# A nanobody against SixA, one variant at a time

A tyrosine on a helix of SixA, a phosphohistidine phosphatase from Chloroflexota, lay where two of a nanobody's binding loops met their target. Let's follow a ranked series of variants around that site. Every structure and binding outcome here was computed, with no measured affinities behind them.

The target: MELYFFRHGHAEDAQGPDFDDYARKLTDKGVERTQDAARALHKLGVKPARIYTSPRLRARQTADILSSTLGITPEARDEVNFGFNPQFIPALIHDLTNDLAVLFVGHEPDLSITVCALVGGGEIEMKKGGIARVDLLARTPLRGMLMWVLTPRVLEVVAG

The starting nanobody: EVQLVESGGGLVQPGGSLRLSCAASGFFIRRNDMSWVRQAPGKGLEWIGRIKPVGSTEYNPSLKSLVTISRDNSKNTLYLQMNSLRAEDTATYYCATHAFDLRTRRTKKYWGQGTTVTVSS

Here is the predicted structure of the unmutated complex.
């Protein structure tokens, strides 16, 4: 099973002491780079059977843009919100066969920590609008192999 | 359902200290910004500060030296420590958060009922 971990795109800054972080949206730059990423992932043959997203607006917008090219309607899950970790993954994939792929749209540092936990350690940096691919080797215990990490710049070049 | 319940208010002498608690249910405080706000009698709401999911805090600059916000994620409880209390700190104290309702796909702000602190000789 292929697992993809996508960090939401570039988003507006926090506003004032009573701001609603759930409502922070993508900037125009964030939208444009995510459109490039969607085209790049399509060219790379990324075909998720499911897209799960954090309920925060910047993540939902990112997932919707990816969905417009990849063809799967995203599902908002609180498990992918802040605090996402490998313990939440089995319940999200339990009904899927090993030949399928799943895309998670979420936040740092949770995504990089999750990837590193699945592959046995290390450190990676995930940029806003970047993606990591982990191929599962086992579900019990959950364990995988890091196949690649792509930055927004690499995705932009692939998109053309 | 999301609920916030403040406690620990009461009468305290000037110069005293007090710790308020906010017990949260229906969501995880570790996932959300958690805020303290107060309202003195006859005054508007005054933001005290917040604790972010990562654990960092931000404070109203005018109150920064007087208050400390902390939490216990295992008890799903938010705290406000207040020191060197003055008569002007007499207020009703509230905890607040924004949470996303997956059914309605809308953000809603949730408040507790408040706990009253009276600073008097």
């Amino acid at each position: 099973m292929e697992l993809y971990f996508f960090r939401h795109g570039h988003a507006e800054d926090a506003q004032g002491p009573d701001f609603d972080d759930y409502a922070r949206k993508l900037t125009d730059k964030g939208v444009e780079r995510t459109q490039d990423a969607a085209r790049a992932l399509h060219k790379l043959g990324v075909k998720p059977a499911r897209i799960y997203t954090s309920p925060r607006l910047r993540a939902r917008q990112t997932a919707d843009i990816l969905s417009s090219t990849l063809g799967i309607t995203p599902e908002a899950r609180d498990e992918v919100n802040f605090g996402f970790n490998p313990q939440f993954i089995p319940a999200l994939i339990h009904d899927l066969t090993n030949d399928l792929a799943v895309l998670f749209v979420g936040h740092e540092p949770d995504l990089s920590i999750t990837v590193c936990a699945l592959v046995g350690g290390g450190e990676i940096e995930m940029k806003k609008g970047g993606i990591a691919r982990v191929d599962l080797l086992a579900r019990t215990p959950l364990r995988g192999m890091l196949m690649w990490v792509l930055t927004p710049r690499v995705l932009e070049v692939v998109a053309g | 359902e999301v609920q916030l319940v403040e406690s620990g208010g009461g009468l305290v002498q000037p110069g005293g200290s007090l710790r308020l608690s906010c017990a949260a249910s229906g969501f995880f405080i570790r996932r959300n910004d958690m805020s303290w706000v107060r309202q003195a009698p006859g005054k508007g709401l005054e933001w005290i500060g917040r604790i972010k999911p990562v654990g960092s805090t931000e404070y109203n600059p005018s109150l920064k030296s007087l208050v400390t916000i902390s939490r216990d994620n295992s008890k799903n409880t938010l705290y406000l420590q207040m020191n060197s209390l003055r008569a002007e700190d007499t207020a009703t104290y509230y905890c607040a958060t924004h949470a996303f309702d997956l059914r309605t796909r809308r953000t809603k702000k949730y408040w507790g009922q408040g706990t009253t602190v009276t600073v008097s000789s």

Numbering runs sequentially along each chain, not by an antibody scheme. All mutations were on the nanobody, and each step was compared with the best variant so far, the working design.

## 1. R31N, D33S and R50F

In CDR1, R31 hydrogen-bonded to target R56, D78 and F82, while D33 grazed target F19 and D21. In CDR2, R50 engaged the target's G16–F19 loop. With R31N, D33S and R50F together, predicted affinity was far lower. No reliable pose emerged, and no single mutation could be blamed.

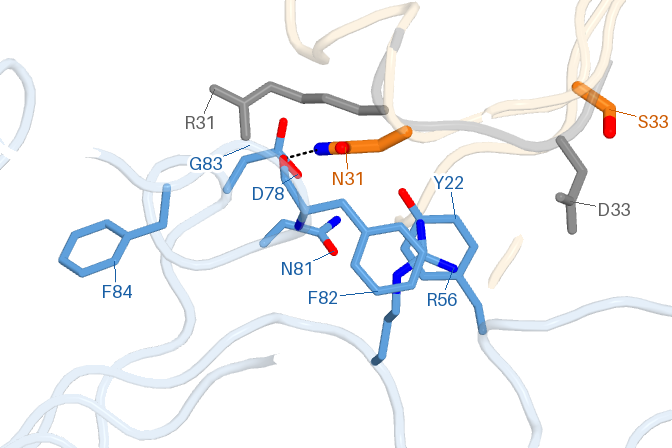
R31N and D33S near target R56, D78 and F82, with old side chains gray, new ones orange and target residues blue. In every panel, a dashed line is a polar contact in that particular model; some don't hold up in repeat predictions, and the text doesn't count them.

## 2. L102F

L102F enlarged a CDR3 leucine that only brushed target P55, A76 and D78. It was predicted to improve binding and entered the working design. The phenylalanine rested against all three and R77, probably because its broad ring covered surface the leucine scarcely reached.

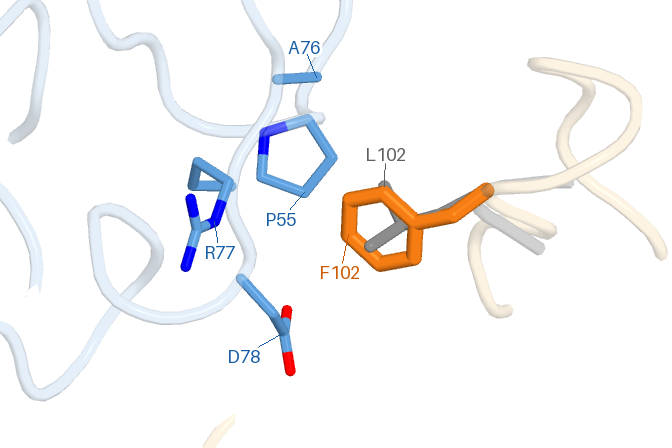
L102F beside target P55, A76, R77 and D78.

## 3. A99V

Also in CDR3, A99 made glancing contact with that tyrosine, target Y22. A99V came out ahead in the prediction and was kept. Valine hardly touched Y22 either, but nanobody R31 gained a hydrogen bond to the backbone of target N81. Perhaps the branched side chain helped indirectly, by settling the loops.

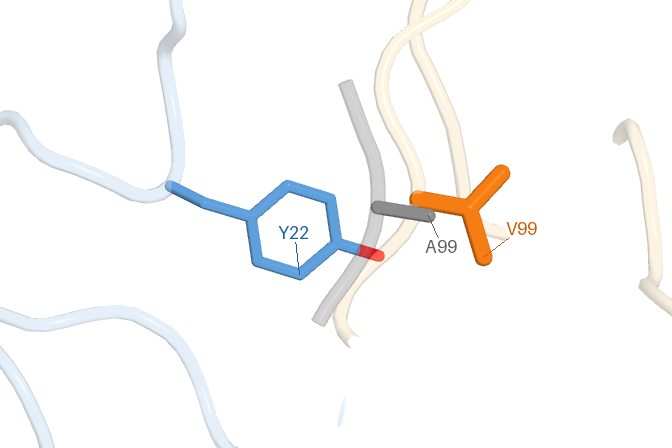
A99V near target Y22.

## 4. F102L

With V99 in place, F102L exchanged the ring lying on target P55 and A76–D78 for the original leucine. This was computed to be strongly unfavorable, so F102 stayed. Leucine missed target R77, and nanobody R31 lost its hold on target N81, suggesting that the ring also supported contacts beyond its own.

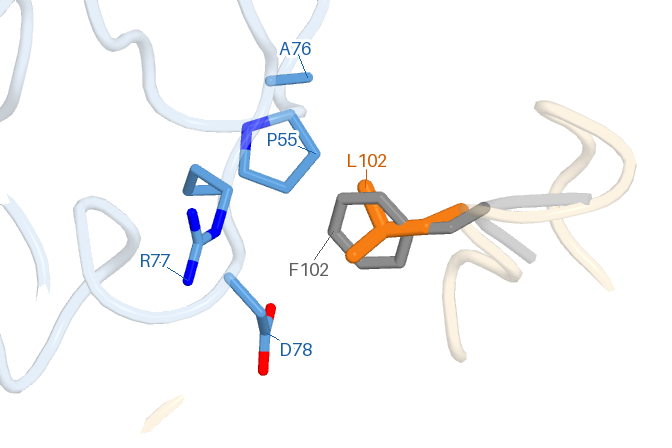
F102L with target P55, A76, R77 and D78.

## 5. F100G

F100G removed a CDR3 side chain nestled against target Y22, P55 and R60. The variant fell far behind in the prediction, with no dependable pose. Glycine presumably left a gap and loosened the loop.

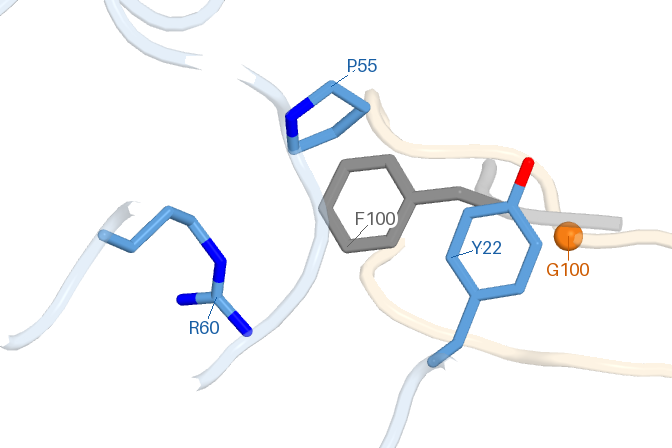
F100G among target Y22, P55 and R60.

## 6. R31Y

By now, nanobody R31 formed a salt bridge with target D78, hydrogen-bonded to the backbones of D78, N81 and F82, and used its own backbone to bond with target R56. R31Y was predicted to be severely damaging. The complex could not be modelled confidently; tyrosine probably could not replace arginine's charge and multiple hydrogen-bond donors.

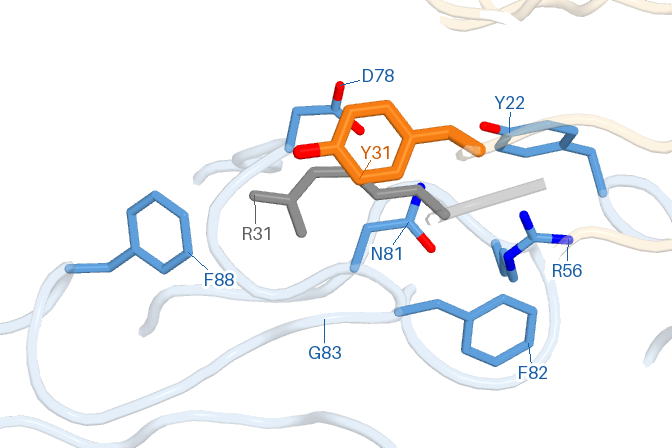
R31Y near target R56, D78, N81 and F82.

## 7. R50S

Another nanobody arginine, R50, lay against target P17 and F19 and hydrogen-bonded to the P17 backbone. R50S was predicted to be tolerated, with no clear gain, so the working design kept arginine. Serine made no lasting contact, but nanobody D33 gained a salt bridge with target R56, which may have offset the loss.

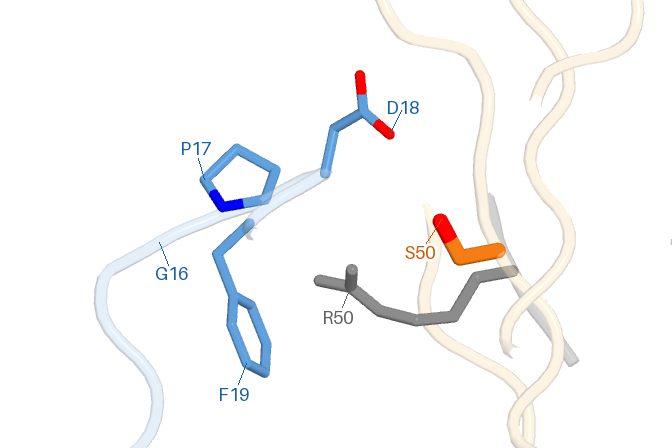
R50S beside target G16, P17, D18 and F19.

## 8. F100V

F100V put a small, branched hydrophobe where the ring met target Y22, P55 and R60. Predicted affinity was much lower, and the pose was uncertain. Taken with glycine, this suggested that the site needed the ring's reach or flat face.

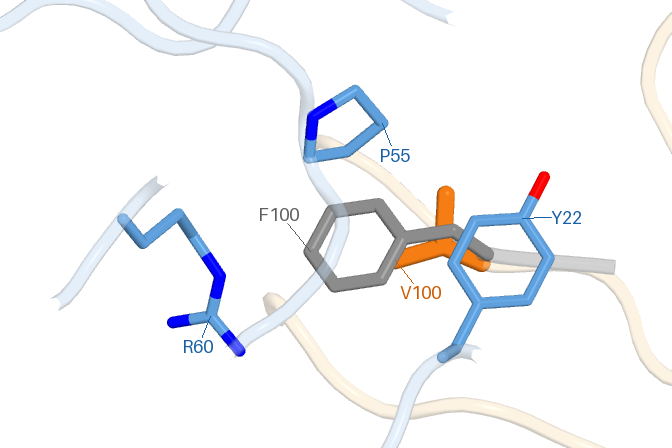
F100V with target Y22, P55 and R60.

## 9. V54D, T107V and K109D

V54 in CDR2 skimmed target F82, E108 and P109. In CDR3, T107 touched target Y22 and hydrogen-bonded to D20, while K109 paired with target D18. Combining V54D, T107V and K109D was computed to be highly unfavorable and left no trustworthy pose. An acid facing D18 and the loss of threonine's hydroxyl were plausible causes, though neither was isolated.

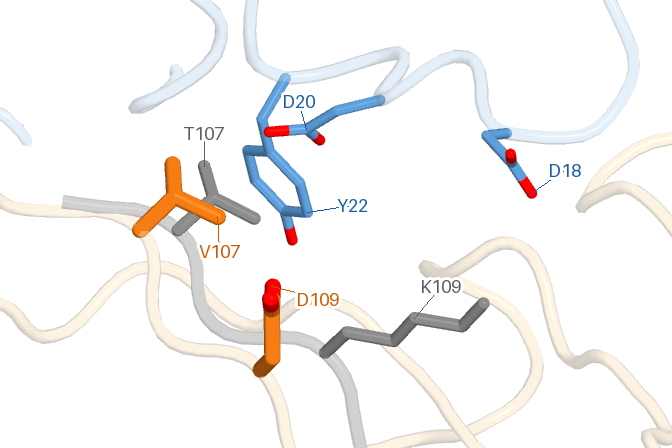
T107V and K109D near target D18, D20 and Y22.

## 10. N32E

N32 in CDR1 leaned on target Y22 and hydrogen-bonded to it. N32E was predicted to impair binding and was dropped. Glutamate kept those contacts and added a salt bridge to target R56, while nanobody W47 gained a bond to the target's P17 backbone. However, nanobody R31 let go of target N81. That loss, or the cost of stripping water from a charge, may have outweighed the gains.

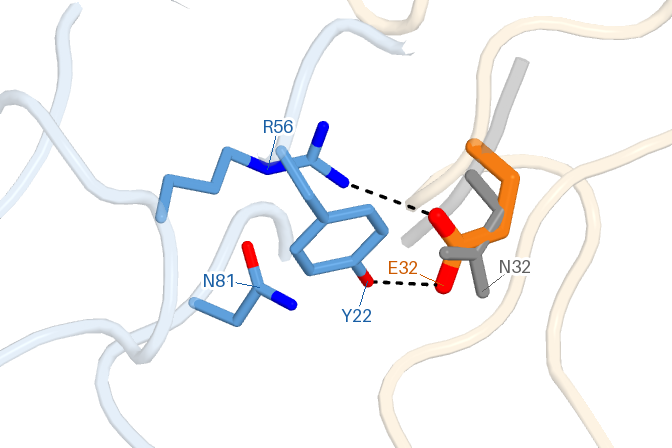
N32E with target Y22, R56 and N81.

## 11. R30Y, N32S and K109Y

Here R30Y replaced a CDR1 arginine grazing target F82, N32S shortened a partner of target Y22, and K109Y replaced the lysine paired with target D18. The trio came out far behind in the prediction. Without a reliable pose, the missing salt bridge remained only one possible explanation.

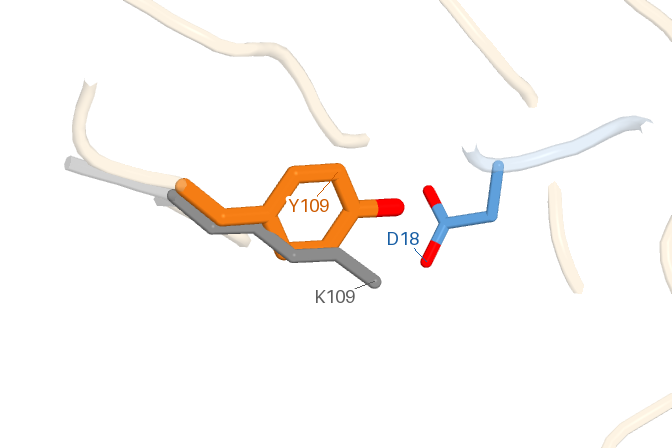
K109Y near target D18, with the variant laid onto the earlier design's pose.

## 12. R31L

R31L placed a hydrophobe where arginine bonded to target R56, D78, N81 and F82. Predicted affinity dropped sharply. Leucine retained the backbone bond to R56 and touched F82, but the other polar links vanished, and nanobody N32 lost target Y22. As with tyrosine, the likely deficit was arginine's charged, hydrogen-bonding tip.

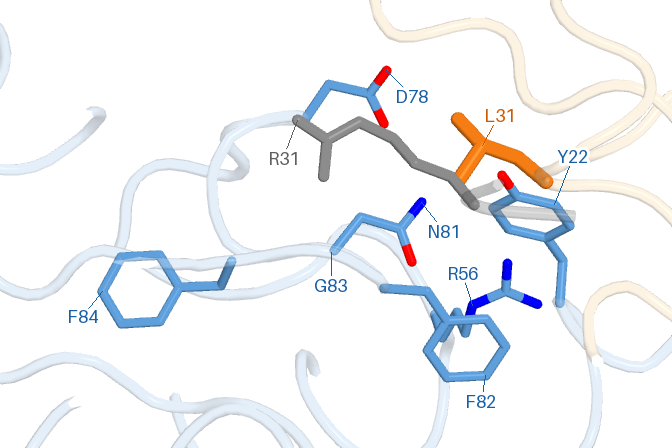
R31L among target Y22, R56, D78, N81 and F82.

## 13. T107W

Nanobody T107 sat against target D20 and Y22, hydrogen-bonding to the aspartate. T107W was predicted to be very damaging, and no convincing pose remained. Tryptophan was probably too bulky for this spot, and it also lacked the hydroxyl.

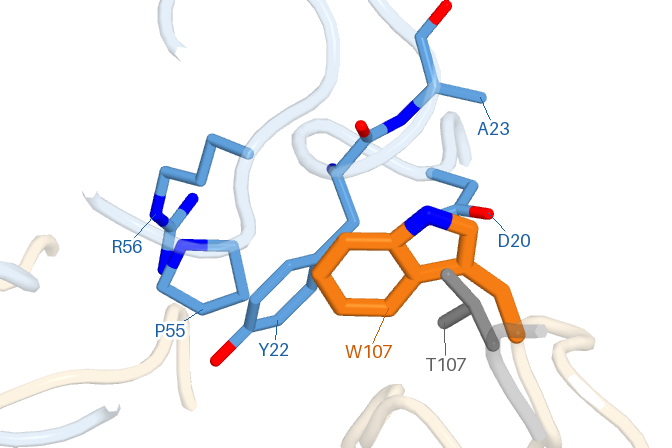
T107W near target D20, Y22 and R56, with the variant superimposed on the earlier design's pose.

## 14. R30F, H98Y and V99L

Nanobody R30 and V99 only brushed target F82 and Y22, respectively, while H98 in CDR3 rested on target D20. Together, R30F, H98Y and V99L were predicted to be advantageous, and all were carried forward.

F30 now lay on target G83, Y98 reached target F19 as well as D20, and L99 still scarcely met Y22. Framework W47 gained a hydrogen bond to the target's P17 backbone, although nanobody R31 lost target N81. Wider aromatic coverage may have helped, but the credit could not be divided.

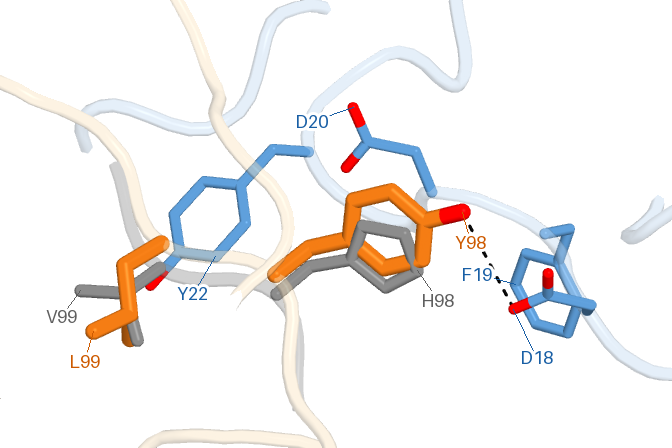
H98Y and V99L beside target F19, D20 and Y22.

## 15. F102N

F102N substituted a small amide for the ring covering target P55 and A76–D78. Predicted affinity was lower, and phenylalanine was retained. Asparagine merely grazed A76; like leucine, it apparently offered too little surface for this patch.

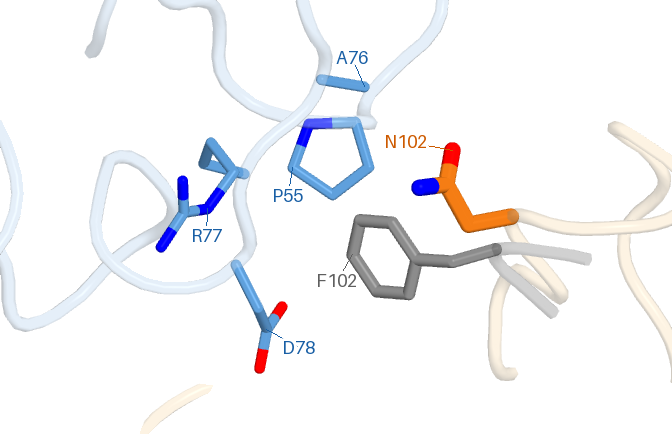
F102N with target P55, A76, R77 and D78.

## What this target wants

The best design carried R30F, H98Y, A99L and L102F. It came out far ahead of the start in the prediction, with a confidently modelled interface.

Its sequence: EVQLVESGGGLVQPGGSLRLSCAASGFFIFRNDMSWVRQAPGKGLEWIGRIKPVGSTEYNPSLKSLVTISRDNSKNTLYLQMNSLRAEDTATYYCATYLFDFRTRRTKKYWGQGTTVTVSS

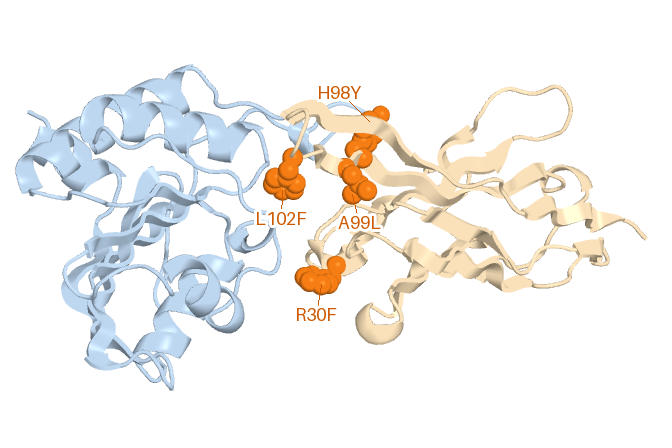
The final complex, with the target pale blue, the nanobody pale orange and side chains that differ from the start as orange spheres.

So what should we take away? The predictions favored arginine at nanobody position 31, pairing with target D78 and nearby backbone. They favored phenylalanine at 100, against target Y22, P55 and R60, and at 102, across target P55 and A76–D78. Small, neutral polar residues suited positions 32 and 107, beside target Y22. Nanobody F30, Y98 and L99 were supported as a group, while K109, opposite target D18, was never varied alone. Position 50 accepted serine.

The predictions argued against tyrosine or leucine at 31, smaller replacements for either CDR3 phenylalanine, tryptophan's bulk at 107, and glutamate at 32, despite its extra salt bridge.